Designing a nanobody against human NLRP10

This site on NLRP10 (NACHT, LRR and PYD domains-containing protein 10) posed a mixed chemical problem. A strand offered backbone groups for hydrogen bonding, the surrounding helices presented hydrophobic side chains, and charged residues lay close beside both. A nanobody had to cover the greasy surface without leaving those polar groups stranded. All structures and binding changes described here were computed, and none was measured.

Target sequence: SLVVLQGSAGTGKTTLARKMVLDWATGTLYPGRFDYVFYVSCKEVVLLLESKLEQLLFWCCGDNQAPVTEILRQPERLLFILDGFDELQRPFEEKLKKRGLSPKESLLHLLIRRHTLPTCSLLITTRPLALRNLEPLLKQARHVHILGFSEEERARYFSSYFTDEKQADRAFDIVQKNDILYKACQVPGICWVVCSWLQGQMERGKVVLETPRNSTDIFMAYVSTFLPPDDDGGCSELSRHRVLRSLCSLAAEGIQHQRFLFEEAELRKHNLDGPRLAAFLSSNDYQLGLAIKKFYSFRHISFQDFFHAMSYLVKEDQ

Starting nanobody: EVQLVESGGGLVQPGGSLRLSCAASGFTFSHYAMAWYRQAPGKGRELVAGITSEGYTSYADSVKGRFTISRDNAKNTLYLQMNSLRPEDTAVYYCAAQRSGFYTWGRPDYWGQGTLVTVSS

Modelled complex:
């Protein structure tokens, strides 16, 4: 079967996709239904220069030799979760054309069109804006919309996010006393940002006396909590402002070129130290031929969108 | 160099409790999903509990309600609180880490060396 899971940025599509793989692995979800469930990040697919099924399986199985013959013996017992179809990068398509391949010949398109492994199950997550590009590839797809957290789901999220019950209760109480903040936590991505912010405040011994009033304030509270000074020995407040401008510049450049992965050199071009910015940027190492290369992305597309929007404000501060 | 170092194992009577810890280094801990596996003598490794980078937890049926997985991203440490221990929980417990971009849970990227938990009277 094929399911398309759609929702706006921050509605928890990636979190749900990863939750599903973990729940399958523990036996909680689809017991006995699948022999393998594979998570595939669409924004990282550009790193697969040869889009062969065996290479995809090798990447999903880590450094160990993938048991390809065993995996493919019963394709109807496989689930592929293709996360973030809207994040498929423009340079990926251009690289395919330069190698003489059409997008229709790529592994992702062959899977979605049911030309490769036509009996396997697919779950594709995407923002609605990408449906125009996805729908022509689909045959018999079930569409599901994510609407966000119920009130019960928000309470459960806070309980599971924090390491002890007292922290969870204090954090949830703060959020419940602000109707705007509580409603904003209906969006799981915002709920994560709020929980991370509150955890950071508690770890720093700070008392939360003022709460954010909108999504911009929520992101700014997170930034204020986690933004490190530059390591150049300057004034920490001026150094933090420079780092903020650099993050905005990186995000804006990425949006302009429809890119969601950045090489370490691109970070250096923007004077950004990736390891120091773990609260905002995630990274992975990839073996590409004989070289190991590190790539960075914003921890969530909502951060890239936020910093891009903010870039218009910081340009006035030349 | 990635390292996962487990501690907290030992001998405990049935009904007792233990808390396992896993100190992680060499990677950005907060970006990885983490899990505890166990391997009883003569059996394969089985997933006991997992926690995503976003904090979502999941448990095998055999330990649900008795074990609690948690993480402290500031200390780069993964925990497993094991309560109401039974003789069948006797195993070597392994800490494991899973990268974010391409995966299946049967094959984590990194493993610890393990810590032995023995539940016997």
């Amino acid at each position: 079967s094929l399911v398309v899971l759609q929702g706006s940025a921050g509605t928890g599509k990636t979190t749900l996709a990863r939750k599903m793989v973990l729940d399958w692995a523990t036996g909680t979800l689809y017991p006995g239904r699948f022999d393998y469930v594979f998570y595939v990040s669409c924004k990282e697919v550009v790193l697969l220069l040869e889009s062969k099924l065996e290479q995809l399986l090798f990447w999903c199985c880590g450094d160990n030799q993938a048991p390809v013959t065993e995996i493919l013996r019963q394709p109807e017992r496989l689930l592929f979760i293709l996360d973030g179809f809207d994040e498929l990068q423009r340079p990926f398509e251009e690289k395919l054309k330069k190698r003489g391949l059409s997008p229709k010949e790529s592994l992702l398109h062959l899977l979605i069109r049911r030309h490769t492994l036509p009996t396997c199950s697919l779950l594709i997550t995407t923002r609605p804006l990408a449906l125009r590009n996805l729908e022509p590839l689909l045959k018999q797809a079930r569409h599901v919309h994510i609407l966000g957290f119920s009130e019960e789901e928000r309470a459960r999220y806070f309980s599971s996010y924090f390491t002890d019950e007292k922290q969870a209760d204090r954090a949830f109480d703060i959020v419940q006393k602000n109707d705007i903040l509580y409603k904003a936590c209906q969006v799981p991505g915002i709920c994560w940002v709020v929980c991370s912010w509150l955890q950071g405040q508690m770890e720093r011994g700070k008392v939360v006396l003022e709460t954010p009033r909108n999504s911009t304030d929520i992101f700014m509270a997170y930034v204020s909590t986690f933004l490190p000074p530059d390591d150049d020995g300057g004034c920490s407040e001026l150094s933090r402002h420079r780092v903020l401008r650099s993050l905005c510049s990186l995000a804006a450049e990425g949006i302009q070129h429809q890119r969601f992965l950045f090489e370490e050199a691109e970070l250096r071009k923007h004077n950004l130290d990736g390891p120091r910015l773990a609260a905002f940027l995630s990274s992975n190492d990839y073996q590409l031929g004989l070289a190991i290369k590190k790539f960075y992305s914003f921890r969530h597309i909502s951060f890239q969108d936020f910093f891009h929007a903010m870039s218009y404000l910081v340009k006035e501060d030349q | 160099e990635v390292q996962l170092v487990e501690s907290g194992g030992g001998l405990v009577q049935p009904g007792g409790s233990l808390r396992l810890s896993c100190a992680a280094s060499g990677f950005t801990f907060s970006h990885y999903a983490m899990a505890w596996y166990r391997q009883a003598p003569g059996k394969g490794r089985e997933l006991v509990a997992g926690i995503t980078s976003e904090g979502y937890t999941s448990y095998a049926d055999s330990v649900k309600g008795r074990f609690t997985i948690s993480r402290d991203n500031a200390k780069n440490t993964l925990y497993l609180q094991m309560n109401s221990l039974r003789p069948e929980d006797t195993a070597v417990y392994y800490c494991a880490a899973q990268r974010s971009g391409f995966y299946t849970w049967g094959r984590p990227d990194y493993w610890g060396q393990g810590t032995l938990v023995t539940v016997s009277s």

Numbering runs sequentially along each chain, with no antibody scheme. At the start, the binder's CDR3 paired its backbone with target Tyr39 and Ser41 and set its Phe102 among target Val40, Leu48, Leu56 and Trp59. CDR2 lay along the target helix bearing Arg18, while His31 of CDR1 met target Ala278, Ser282 and Arg299. Every mutation was made in the binder.

In step 1, with Ala33→Trp + Arg107→Thr applied, predicted binding was greatly reduced, and the starting design stayed. Binder Arg107 had rested against target Cys61 and Pro67, whereas Ala33 had no stable partner. The mutant could not be placed reliably on the target, so its contacts offered no explanation, and neither mutation could be blamed alone.

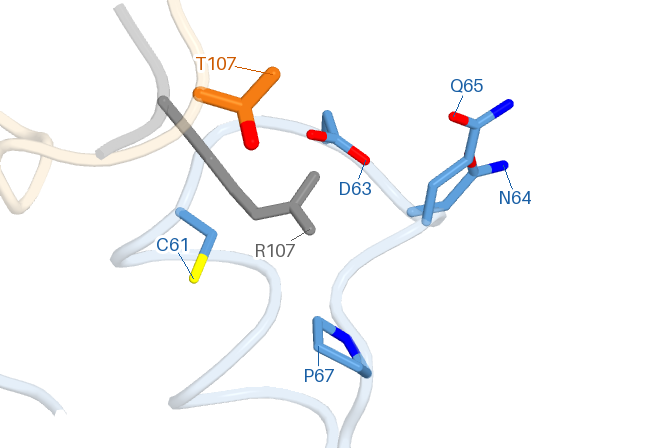
Arg107→Thr near target Cys61 and Pro67, with the old side chain in gray, the new one in orange and target residues in blue. These views use one predicted model apiece and draw its polar contacts as dashes; some don't hold up in repeat predictions, and the text doesn't count them.

In step 2, Arg107→Tyr + Asp109→Arg + Tyr110→His was a predicted improvement over the running best. Binder Tyr107 kept the contacts with target Cys61 and Pro67, added target Tyr36, and made a backbone hydrogen bond to target Gly62. Binder Arg109 only grazed the surface, position 110 remained free, and Arg99 gained packing against target Trp59. A ring plausibly suited this largely nonpolar patch better than a charged group, although that change was not isolated. All three mutations were carried forward.

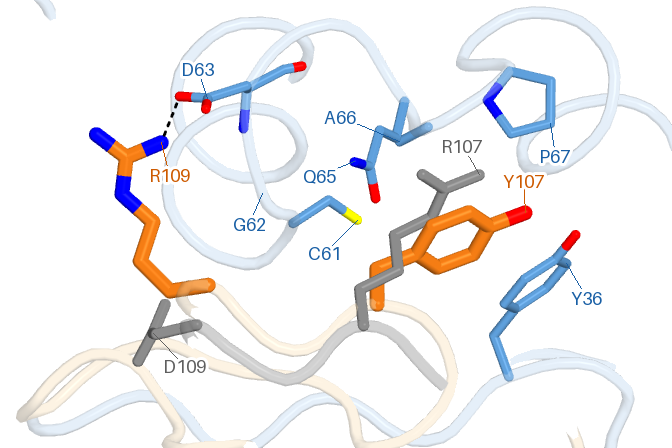
Arg107→Tyr + Asp109→Arg with target Tyr36, Cys61, Gly62, Asp63 and Pro67.

In step 3, Ser100→Glu + Thr104→Asn + His110→Tyr seemed to leave modelled complex formation unaffected and was not kept. Binder Glu100 formed a salt bridge with target Arg18 but also approached the like-charged target Glu44. Binder Asn104 preserved threonine's hydrogen bonds to target Val37 and Cys60, and binder Tyr110 bonded to target Gln287. The repulsion, together with binder Arg99 losing target Trp59, may have cancelled the gains.

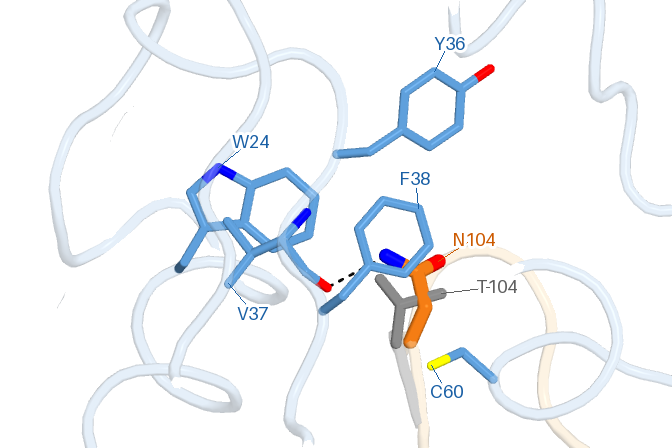
Thr104→Asn beside target Val37, Phe38 and Cys60, with the old binder laid onto the new pose.

In step 4, the computed interface for Ser53→Asp + His110→Ser was slightly better than that of the running best. The hydrogen bond from binder Ser53 to target Arg18 became a salt bridge, while binder Glu54 gave up its own bridge to that arginine and hydrogen-bonded to target Thr15. Position 110 still had no steady contact. The arginine thus exchanged one acidic partner for another, which may explain why the gain was small. Both mutations were kept.

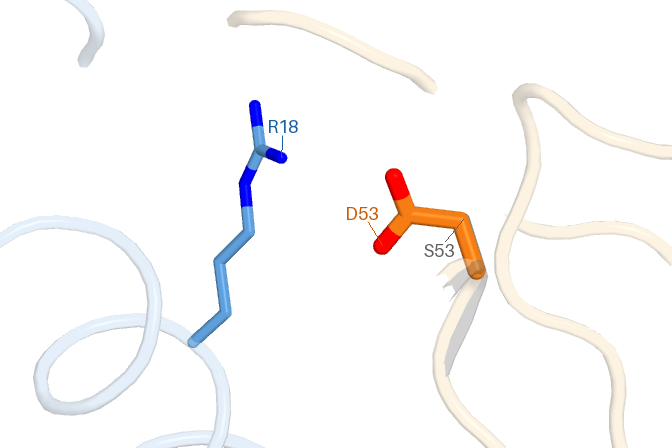
Ser53→Asp beside target Arg18, with the old binder superimposed on the new pose.

In step 5, the model suggested that Asp53→Ser + Ser100→Met + Ser110→His did not affect recognition of the target. Binder position 53 lost its salt bridge to target Arg18, but binder Glu54 took it over again, apparently compensating. Binder Met100 leaned on target Asn284, which serine had only brushed, and His110 found no partner. The running best stood.

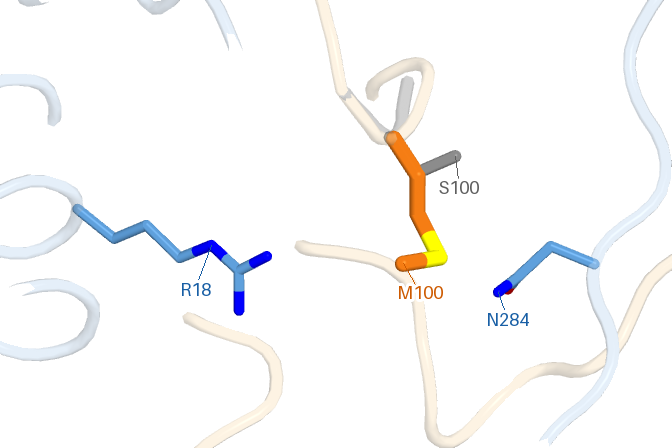
Ser100→Met with target Arg18 and Asn284.

In step 6, with Glu54→Gly + Ser100→Glu + Gly106→Asn applied, binding was predicted to be maintained. Binder position 54 traded target Thr15 for a backbone hydrogen bond to target Tyr157, and binder Glu100 bonded to target Ser282. Where glycine had made no lasting contact, binder Asn106 lay against target Trp24 and Tyr36 and bonded to the backbone of target Asp35. These additions brought no net benefit, and the set was dropped.

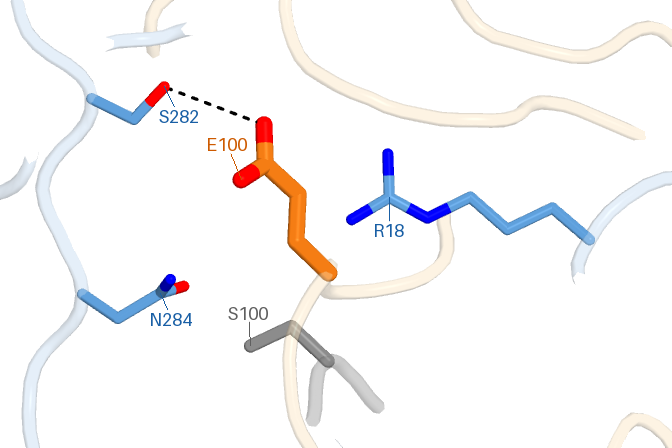
Ser100→Glu with target Arg18, Ser282 and Asn284.

In step 7, His31→Glu + Asp53→Ser + Ser110→Tyr was neither a gain nor a loss in predicted binding, and was not adopted. Binder Glu31 sat against target Ser282 as histidine had, and binder Tyr110 made no stable contact. Once again the salt bridge to target Arg18 passed from binder position 53 to Glu54.

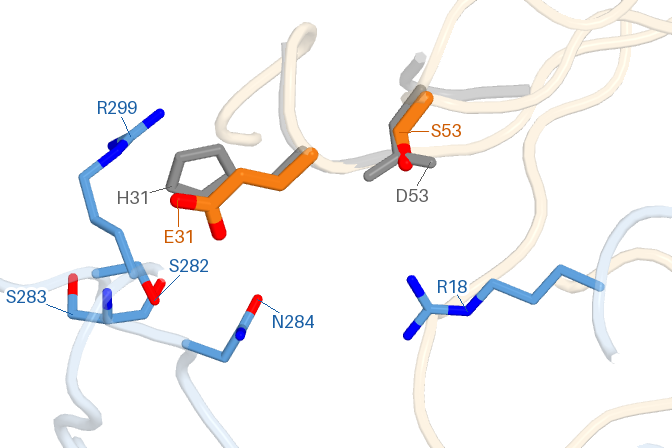
His31→Glu + Asp53→Ser with target Arg18, Ser282 and Arg299.

In step 8, His31→Asn appeared to make no difference to modelled complex formation. The binder exchanged ring packing on target Ser282 for hydrogen bonds to target Asn284 and the backbone of target Ser283. Such bonds replace ones already made to water, so an even trade was chemically reasonable. Histidine stayed.

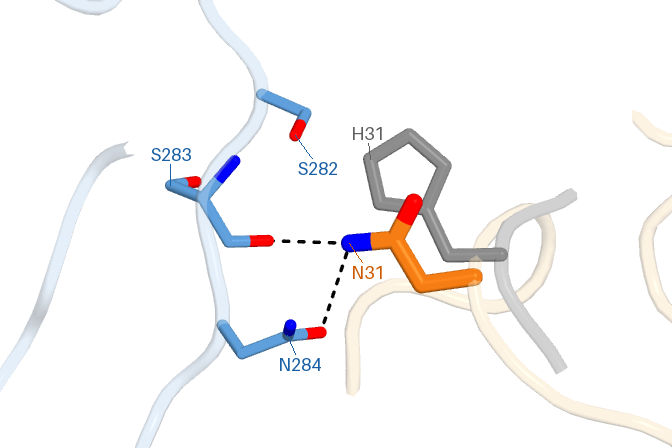
His31→Asn beside target Ser282, Ser283 and Asn284.

In step 9, the computed interface for Glu54→Ser was likely equal to that of the running best. The shorter side chain lost its hydrogen bond and packing with target Thr15, while the backbone of binder Ser100 gained a bond to target Arg18. The threonine contact therefore looked dispensable or easily offset. Glutamate was retained.

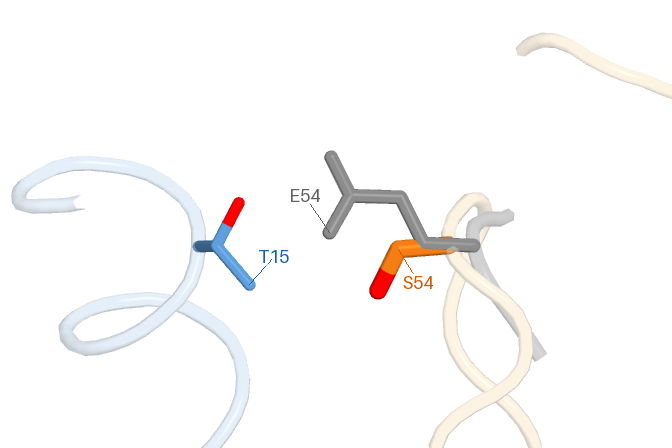
Glu54→Ser beside target Thr15.

In step 10, the model suggested that Ser100→Glu + Gly106→Asn + Tyr107→Phe + Ser110→Tyr slightly enhanced recognition. Binder Asn106 again engaged target Trp24, Asp35 and Tyr36, and the backbone of binder Glu100 bonded to target Asn284. Binder Phe107 covered target Cys61 and Pro67 as tyrosine had, Tyr110 remained free, and binder His31 gained hydrogen bonds to target Ala278 and Arg299. Since the mutations at 100 and 106 had also belonged to the neutral set in step 6, no single change could take the credit. All four were carried forward.

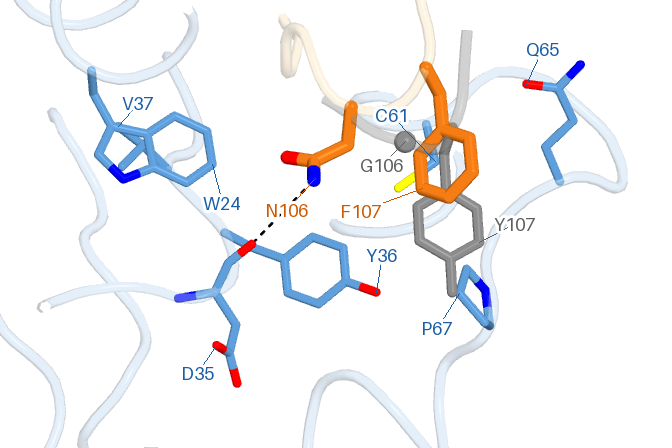
Tyr107→Phe + Gly106→Asn with target Trp24, Asp35, Tyr36, Cys61 and Pro67.

In step 11, with His31→Asn + Asp53→Ser + Tyr56→Ser applied, binding was expected to hold steady. The binder lost histidine's bonds to target Ala278 and Arg299 and the salt bridge to target Arg18, though its Ser56 still met target Lys19. New contacts from binder Thr52 and Glu100 to target Arg18 may have made up the difference. The running best was unchanged.

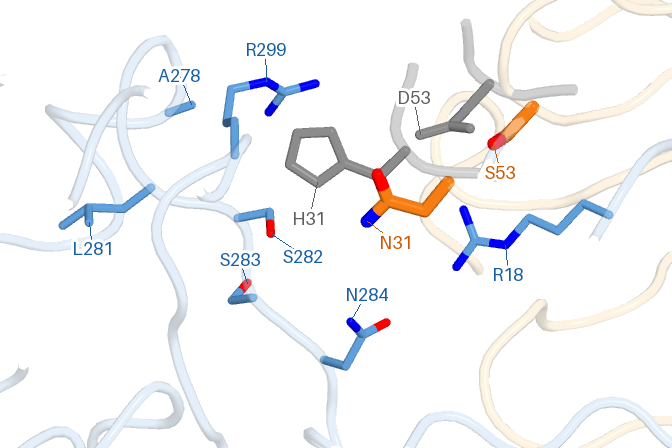
His31→Asn + Asp53→Ser with target Arg18, Ala278, Asn284 and Arg299.

In step 12, Tyr103→Phe was a slight setback in predicted binding and was rejected. Either ring lay against target Val21 and Tyr39 with the backbone pairing intact, and the binder even gained contacts with target His300 and Thr163. The result suggested a modest role for the hydroxyl, but the contacts did not explain it.

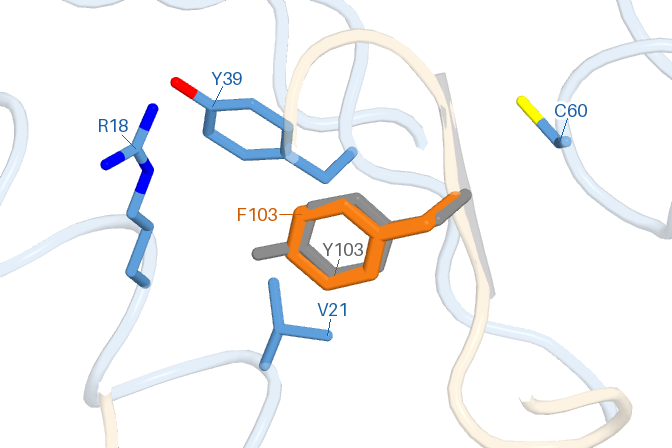
Tyr103→Phe with target Arg18, Val21, Tyr39 and Cys60.

In step 13, Ala33→Ser + Asp53→Ser + Phe107→Tyr seemed neither to favor nor to disfavor the modelled complex, and was not kept. Binder Ser33, like alanine, had no steady partner, and binder Tyr107 held target Cys61 and Pro67 as phenylalanine had. The salt bridge to target Arg18 disappeared, while binder Glu100 came to rest against that arginine.

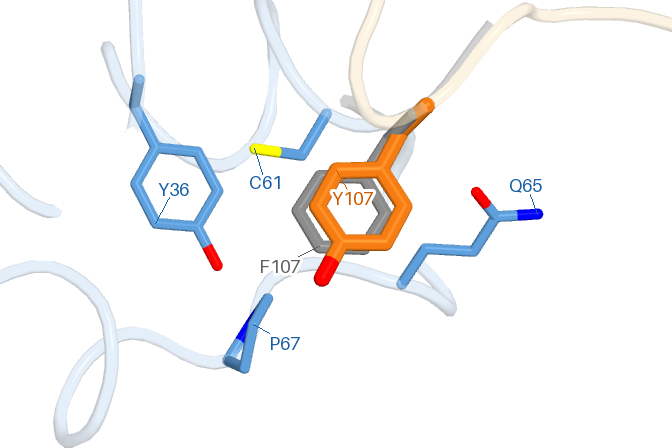
Phe107→Tyr with target Tyr36, Cys61, Gln65 and Pro67.

In step 14, the computed interface for His31→Trp was about level with that of the running best. The indole added packing on target Leu281 but forfeited histidine's hydrogen bonds to target Ala278 and Arg299. Among other shifts, binder Asp53 gained a salt bridge to target Arg299 and binder Phe102 lost target Leu48. Gains and losses presumably balanced, and histidine stayed.

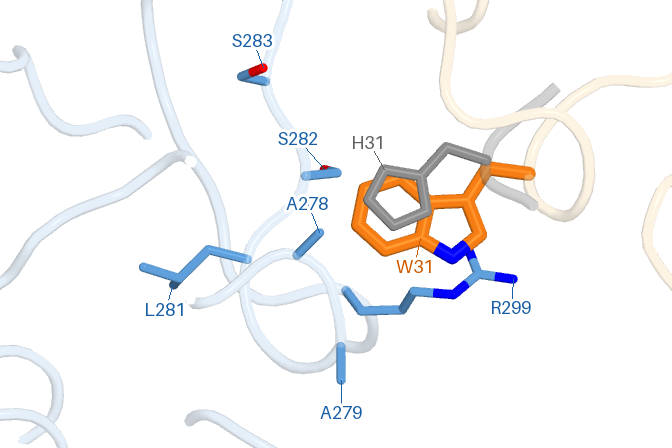
His31→Trp with target Ala278, Leu281, Ser282 and Arg299.

The overall best was the design from step 10, which carried Ser53→Asp + Ser100→Glu + Gly106→Asn + Arg107→Phe + Asp109→Arg, with position 110 back at tyrosine. Its interface was modelled with confidence, and it was predicted to bind far better than the starting nanobody.

Final sequence: EVQLVESGGGLVQPGGSLRLSCAASGFTFSHYAMAWYRQAPGKGRELVAGITDEGYTSYADSVKGRFTISRDNAKNTLYLQMNSLRPEDTAVYYCAAQREGFYTWNFPRYWGQGTLVTVSS

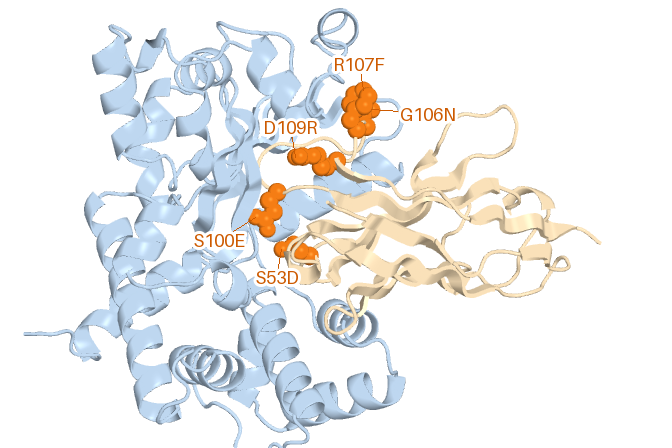
The whole final complex, with the target in pale blue, the binder in pale orange and side chains that differ from the start as orange spheres.

The predictions favored a binder built around a backbone-paired, aromatic CDR3. Binder Gly101, Tyr103 and Thr104 bonded to the target's main chain, Phe102 occupied the hydrophobic cluster around target Trp59, and binder Trp105 covered target Val21, Leu22 and Ala25. Positions 101, 102 and 105 were never varied, so their importance was inferred from structure alone, as was that of binder Ser58, which bonded to target Asp23 and Thr26. Every improved design placed Tyr or Phe at binder position 107, against target Cys61 and Pro67, and carried Arg109. The best also placed Asn106 beside target Trp24 and Tyr36.

The polar rim was more forgiving. An acid at binder position 53 or 54 suited target Arg18 without being essential, and binder positions 31, 100 and 110 accepted varied side chains, so extra hydrogen bonds there were no guarantee of a gain. The predictions argued mildly against removing the hydroxyl of binder Tyr103, and strongly, though without a reliable structure, against combining Trp33 with Thr107.